Changes to a nanobody modelled against a bacterial GCN5 N-acetyltransferase

Target, N-acetyltransferase GCN5: MGALDQKMEPKITFRRATLEDAKRLLEWRNDPETRRQSINTDEVTWDAHIKWLEKSLANPSRTLLIAMLGEEPVGTVRLDSGEPRSEISWTVAPSARGRGLGTRIVEEALKIFNRPLRARIKPGNPASIKIAERVGFKKDSQGRGITEWIYSP

Starting nanobody, numbered sequentially along the chain: QVQLVESGGGLVQPGGSLRLSCAASGIILSISDVGWYRQAPGKQRELVARSNYLGGTVYADSVKGRFTISRDNDKSTVYLQMNSLKPEDTAVYYCNINLFGRGGEYLRASWGQGTQVTVSS

A model of the two together, with the target as the first chain:
């Protein structure tokens, strides 16, 4: 018990996404499970993805981070600053699923972003709903097949 | 380690101008994202302007055309030029910097203590 708790629990850290992440991010986005959970379920082409990434990185209202477990990329966090609330969204890398990392990623992200925050989650995305509930988001409204979740504490 | 010191606030008549400065020590400003926020009494802190390290800028609708964010990387200073000031611009203005290391590591968000701007007739 104590020996396993020592240095074997690396912390989740974040780094800025760059164009060098383009292939990794596209692979994560086009993973079949990720596609099912997305509002747009279509496969994303390389050309569309690159345009999206370039625009995202240039956009001063958007902060796009890669979540890291040690040197392993395990997901993304994105903040879109706006009114009346900024919107947070996240992904868990396919290779990181089933390890409790989604909750840890979002918990750490909530320490660095200004509140209040909104997340919009499809009802058919139970993994993200569970994460939102565990970290303390409150369900606020539902419309057009999307549920809004608010983090205010 | 990292210190942000805002200055340049004060009392000004409607239509006047002020230039806010945020001196940032202990950082590499050229690879950081910077912004100005404001908070009036009884209201939530709101975005005024942001500038990312690639030179993109965004402004709140209420200040577009009147305010300009800029930075001087050599002097490690962020600026907000505020022209055509209105009474509704009265607030405490805060500098914010998202700090990144040379390898892109997120280090921290830093906030200044704020500087008061009062626009009154």
């Amino acid at each position: 018990m104590g020996a396993l708790d020592q240095k074997m629990e690396p912390k989740i850290t974040f780094r800025r996404a760059t164009l060098e992440d383009a292939k990794r991010l596209l692979e994560w986005r086009n993973d079949p499970e990720t596609r099912r959970q997305s509002i747009n379920t279509d496969e994303v082409t390389w050309d569309a993805h690159i345009k999206w990434l370039e625009k995202s990185l240039a956009n001063p209202s958007r902060t796009l981070l890669i979540a890291m477990l040690g040197e392993e990329p395990v997901g993304t966090v994105r903040l879109d600053s706006g009114e009346p609330r900024s919107e947070i969204s996240w992904t868990v890398a396919p290779s990181a699923r089933g390890r409790g990392l989604g909750t840890r990623i979002v918990e750490e992200a909530l320490k660095i972003f200004n509140r209040p925050l909104r997340a919009r989650i499809k009802p058919g995305n139970p993994a993200s709903i569970k994460i939102a509930e565990r970290v303390g988001f409150k369900k606020d409204s539902q419309g057009r097949g999307i549920t809004e979740w608010i983090y205010s504490p | 380690q990292v210190q942000l010191v805002e200055s340049g606030g004060g009392l000004v008549q409607p239509g006047g101008s002020l230039r806010l400065s945020c001196a940032a020590s202990g950082i590499i400003l050229s690879i950081s994202d910077v912004g100005w926020y404001r908070q009036a009494p009884g209201k939530q802190r709101e975005l005024v302007a942001r500038s990312n390290y690639l030179g993109g800028t965004v402004y709140a609708d209420s200040v577009k055309g009147r305010f300009t964010i800029s930075r001087d990387n050599d002097k490690s200073t962020v600026y907000l030029q505020m022209n055509s000031l209105k009474p509704e611009d009265t607030a405490v203005y805060y500098c914010n910097i998202n700090l990144f290391g040379r390898g892109g590591e997120y280090l921290r968000a830093s906030w200044g203590q704020g500087t008061q701007v009062t626009v009154s007739s």

Every structure and outcome described here was predicted by computation, and no binding was measured.

Candidate 1. G101S and Y106L, both in CDR3, outperformed the starting design in silico and were carried forward. Like the tyrosine, L106 made a backbone hydrogen bond with target F14 and lay against F14 and I112, suggesting that this nonpolar patch did not require a ring. Position 101 had no lasting contact before or after. Elsewhere, binder A109 gained contact with target I112, binder N52 lost its hydrogen bond to the target L57 backbone, and binder E46 approached the similarly charged target E83. Neither change could be credited alone.

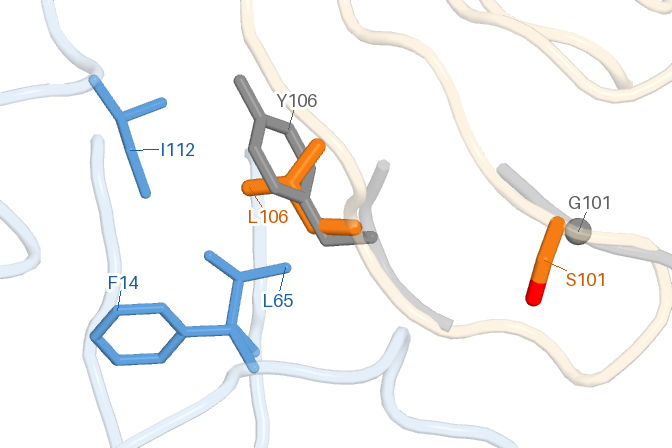
Y106L and G101S with target F14, L65 and I112, with old side chains in gray, new ones in orange and target residues in blue. In every panel, a dashed line is a polar contact in that particular model; some don't hold up in repeat predictions, and the text doesn't count them.

Candidate 2. S32R, in CDR1, was computed to be strongly unfavorable, yielding no reliable complex. The serine had made no persistent contact, so no lost interaction explained the result. A long, positive side chain may have been hard to accommodate near target R16.

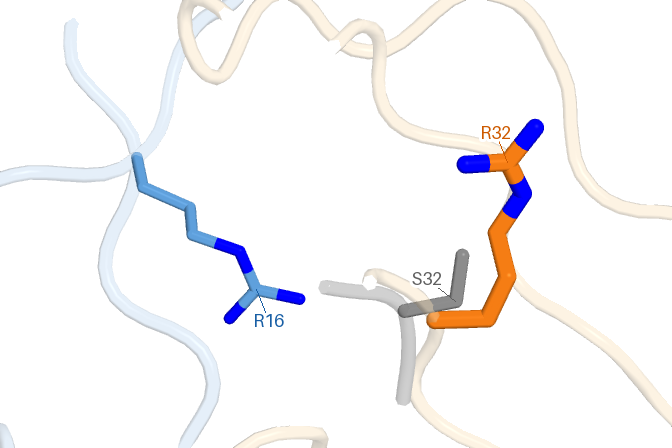
S32R with target R16.

Candidate 3. Y53T in CDR2 and G104P in CDR3 together fell far short of the best design so far in silico, and the nanobody could not be placed with confidence. Y53 had rested against target R16, while G104 had formed a backbone-to-backbone hydrogen bond with it. Proline has no amide hydrogen and restricts the backbone, which could have disrupted that pairing, although the threonine may also have contributed.

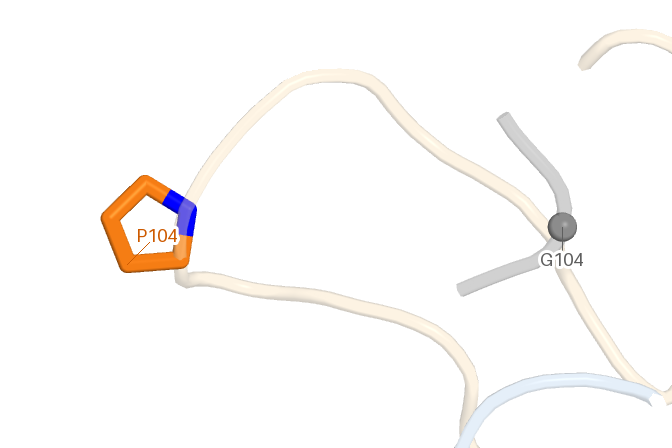
G104P, with the variant overlaid on the earlier design's pose.

Candidate 4. With D33N in CDR1 and V58L in CDR2, binding was predicted to be much weaker, and the binding mode became uncertain. D33 had formed a salt bridge with target R16, which neutral asparagine could not reproduce. V58 had touched target P60, where a longer leucine might have fitted less well. The two effects were not separated.

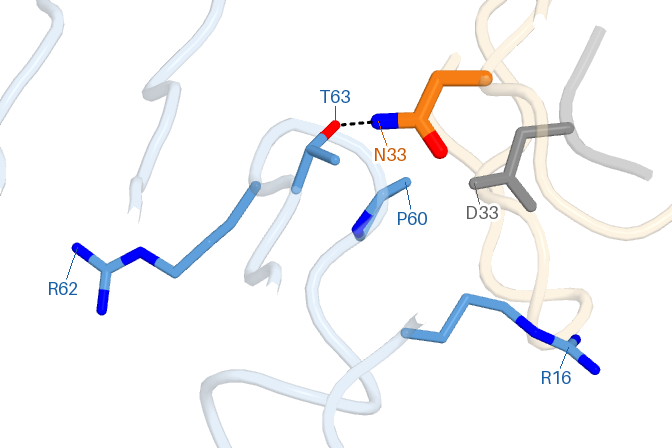
D33N with target R16, P60, R62 and T63.

Candidate 5. I31L in CDR1 and L99I in CDR3 were computed to be favorable together, and both were kept. Position 31 retained its hydrogen bond to target R16 through the backbone, and position 99 still had no stable contact. The contacts did not explain the gain, which may have come from subtle differences in loop shape.

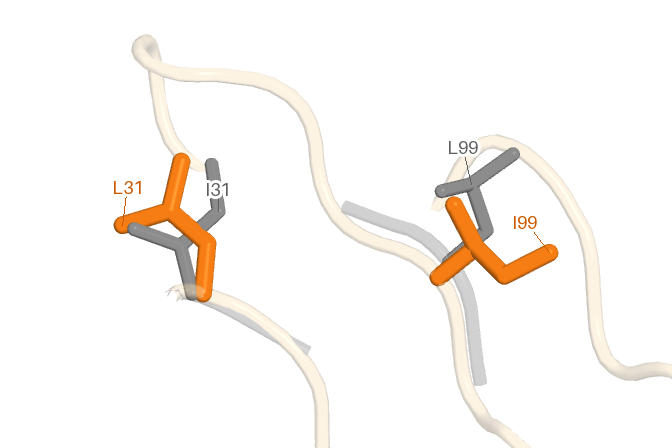
I31L and L99I in the nanobody.

Candidate 6. G104Y left predicted binding about the same and was not adopted. The backbone hydrogen bond with target R16 survived, and the new ring lay against target R16 and T18. Binder E46 moved away from target E83, but binder D61 brought its own negative charge close while gaining a backbone hydrogen bond to that residue. Position 104 thus appeared to have room for a large side chain without profiting from it.

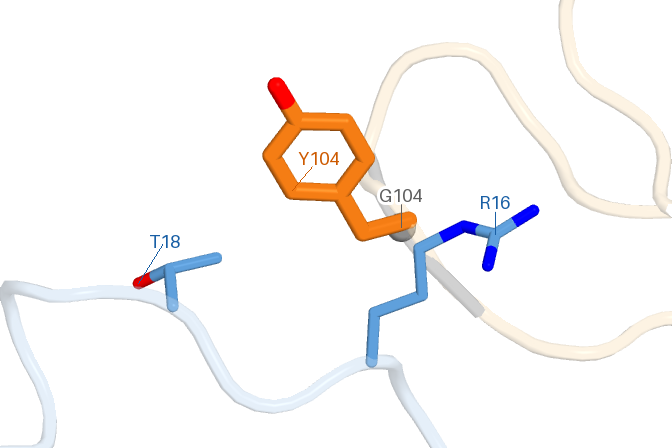
G104Y with target R16 and T18.

Candidate 7. The pairing of N52Q in CDR2 with E105W in CDR3 underperformed badly in silico, giving no dependable structure of the complex. N52 had hydrogen-bonded to the backbone of target A58 and contacted P60, whereas E105 had only grazed target T13, F14 and R15. Glutamine's extra length could have misplaced the amide, or the bulky, uncharged tryptophan could have disturbed CDR3.

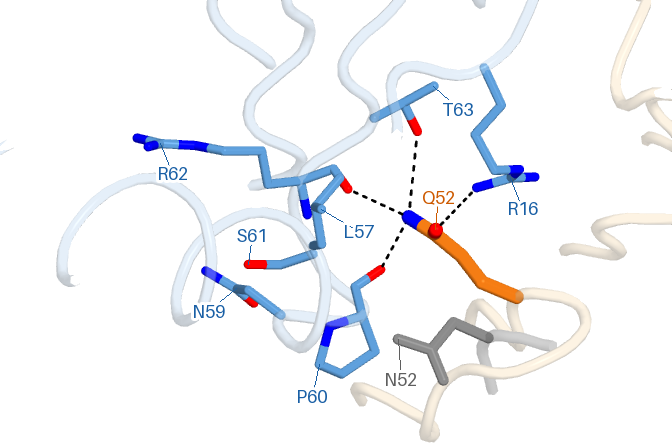
N52Q with target R16, L57 and the stretch from N59 to T63.

Candidate 8. Y53M alone was predicted to bind more weakly than the best design so far. Methionine still lay against target R16, so the contacts offered no clear explanation. A flexible chain may have been a poorer partner for the arginine than a flat aromatic ring.

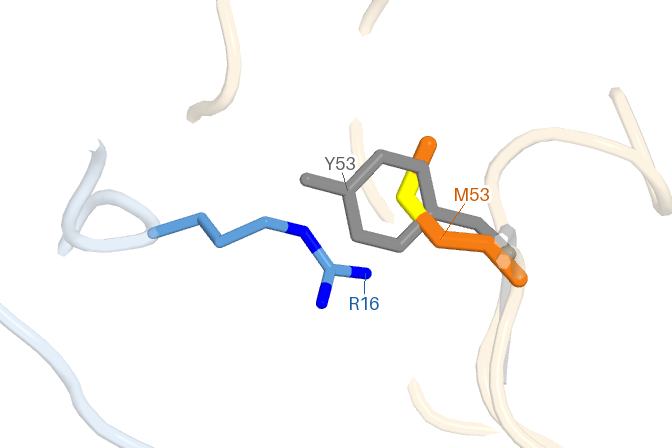
Y53M with target R16.

Candidate 9. D33S and L106K were computed to be highly unfavorable in combination, and the model settled on no trustworthy arrangement. Serine removed the charge that had paired with target R16. Lysine introduced a charge where leucine had covered the nonpolar target residues F14 and I112. Either could have accounted for the loss.

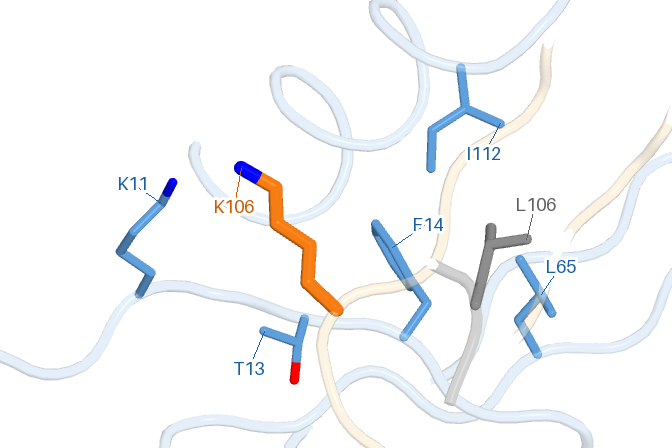
L106K overlaid on the earlier design's pose, with target K11, T13, F14, L65 and I112.

Candidate 10. Y53S and A109V, the latter in CDR3, performed about as well in silico as the best design so far, which was retained. S53 only brushed target R16, while V109 kept the alanine's contact with target I112. The valine may have offset a loss at 53, or a small polar residue may have suited that position better than methionine. In either case, a ring at 53 was not indispensable.

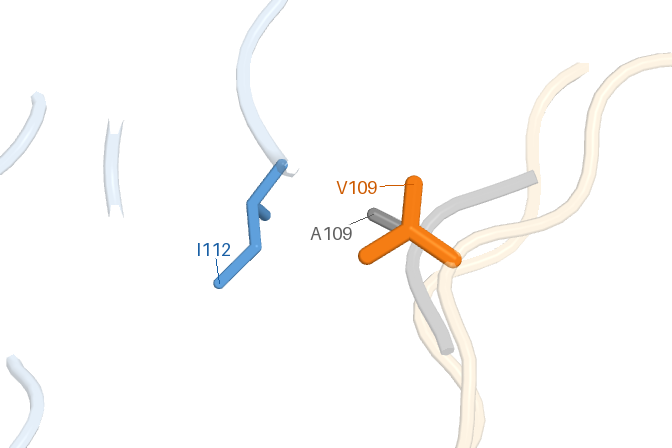
A109V with target I112.

Candidate 11. Combining L106D with A109S led to far weaker predicted binding and an unresolved binding mode. Both original side chains had contacted target I112, and L106 had also covered target F14. Burying a carboxylate or a hydroxyl against such residues costs hydration, a likely reason for the decline, though the share of each change was unknown.

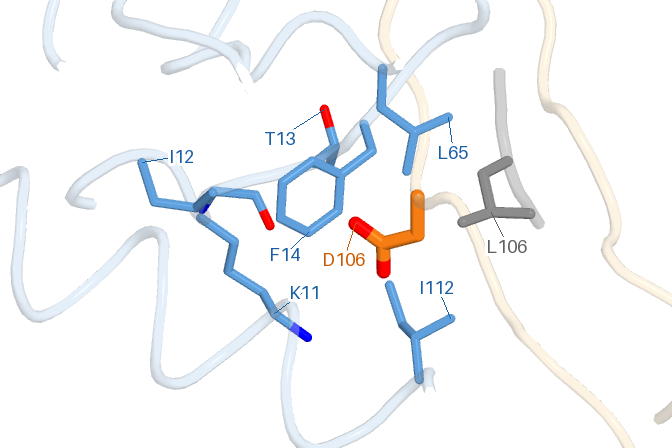
L106D overlaid on the earlier design's pose, with target K11, I12, T13, F14, L65 and I112.

Candidate 12. L106I was computed to be neutral and was set aside. Isoleucine preserved the backbone hydrogen bond with target F14 and the contacts with F14 and I112, and it also reached target L65. Binder E105 settled against target T13. As these additions brought no clear benefit, nonpolar character seemed to matter more at 106 than exact shape.

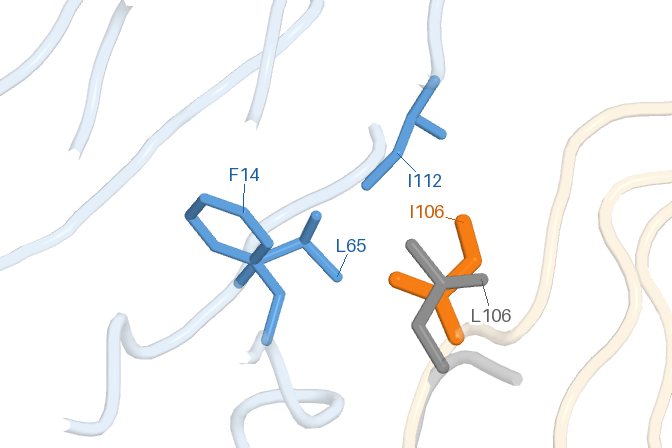
L106I with target F14, L65 and I112.

Candidate 13. D33S, this time with T57L in CDR2, underperformed by a wide margin in silico and could not be positioned reliably. T57 had made only a glancing contact with target P60, whereas D33 had supplied the salt bridge to target R16. Every candidate lacking this aspartate had fared similarly, which pointed to the salt bridge, although each had carried a second change.

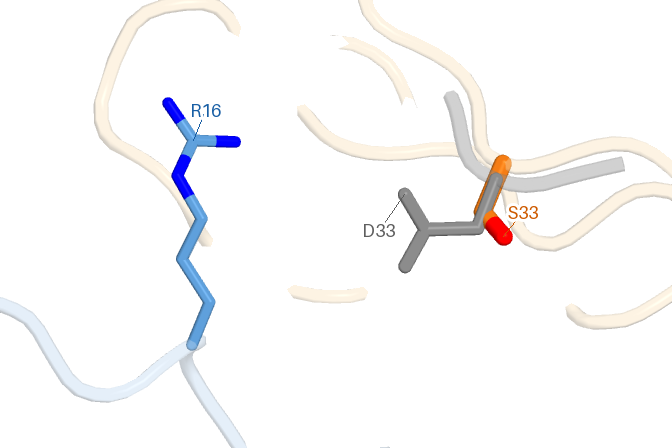
D33S with target R16.

Candidate 14. G56R in CDR2 and the reversion S101G made little difference to predicted binding, and neither was kept. Arginine lay against target P60, which the glycine had scarcely reached, and position 101 again had no lasting contact. Unless the two effects cancelled, neither the added contact nor the serine contributed much.

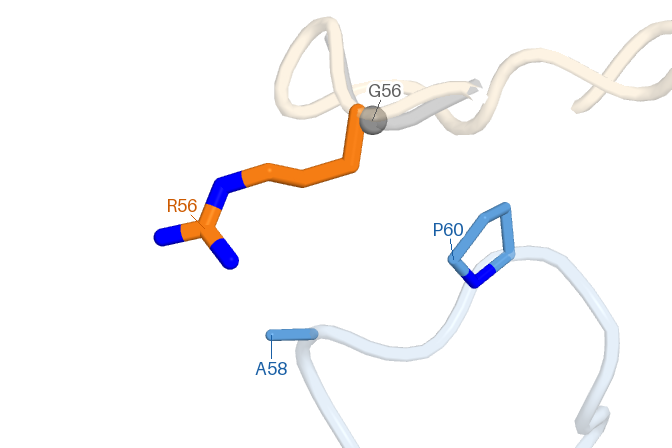
G56R with target A58 and P60.

Candidate 15. N98L, in CDR3, was predicted to bind more tightly and became the best design so far. The asparagine had lightly touched target T63, and the leucine lightly touched both T63 and I112. Binder D61 also gained a backbone hydrogen bond to target E83. With so little direct contact, the benefit may have come from removing a polar amide beside the nonpolar patch or from better support of the loop.

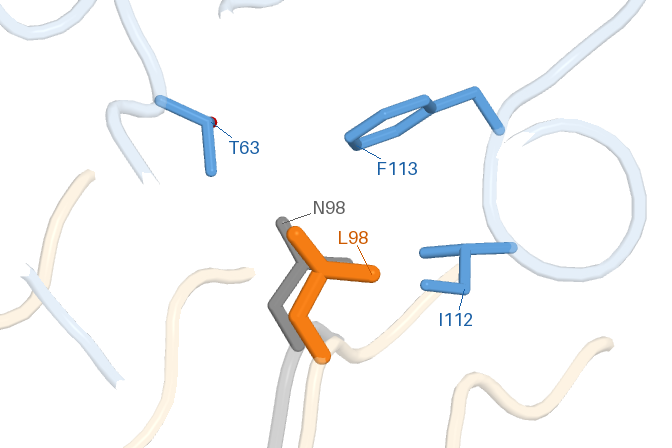
N98L with target T63, I112 and F113.

Candidate 16. N52H was computed to be neither favorable nor unfavorable and was not carried forward. Histidine stayed against target P60 but lacked the hydrogen bond to the target A58 backbone, and binder V58 lost its contact with P60. Those two interactions therefore appeared dispensable, at least with histidine at 52.

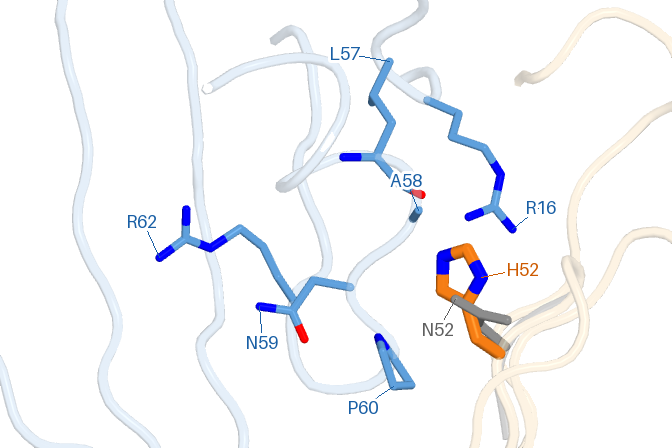
N52H with target R16, L57, A58, N59, P60 and R62.

The best design overall was candidate 15, which carried I31L, N98L, L99I, G101S and Y106L. It far outperformed the starting nanobody in silico, and its interface was predicted with confidence.

Final sequence: QVQLVESGGGLVQPGGSLRLSCAASGIILSLSDVGWYRQAPGKQRELVARSNYLGGTVYADSVKGRFTISRDNDKSTVYLQMNSLKPEDTAVYYCNILIFSRGGELLRASWGQGTQVTVSS

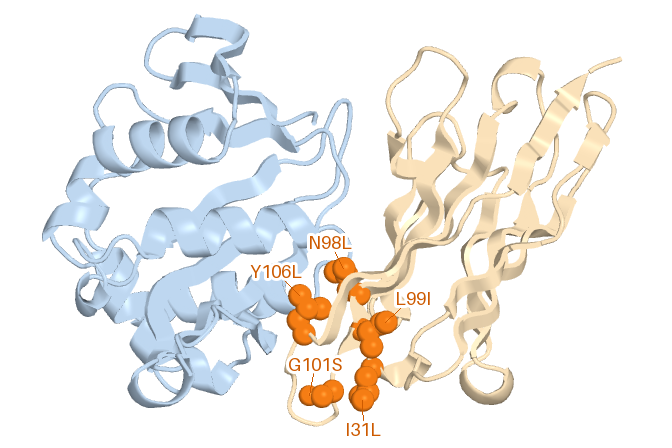
The final complex, with the target in pale blue, the nanobody in pale orange and side chains that differ from the start as orange spheres.

The predictions favored a binder organized around target R16 and the nonpolar patch of target F14, L65 and I112. R16 was held by a salt bridge from binder D33, hydrogen bonds from the backbone at 31 and 104, and the side chains of Y53 and F100, the last also reaching L65. Aspartate was the preferred residue at 33, and tyrosine surpassed methionine at 53. The patch was best served by leucine or isoleucine at binder position 106, whose backbone paired with F14, by alanine or perhaps valine at 109, and by leucine at 98. Around the edges, binder N52 and V58 met target P60, while framework residues Y37, R45 and W111 met target N114, and binder Q44, L47 and D61 met target P116, S81 and E83, respectively.

The predictions argued against arginine at binder position 32 and, on the evidence of paired changes only, against removing the charge at 33, placing proline at 104, putting charged or polar side chains at 106 and 109, or combining glutamine at 52 with tryptophan at 105. They favored keeping the salt bridge, backbone pairing and nonpolar cover intact, and gave little reward for added bulk at 56 or 104.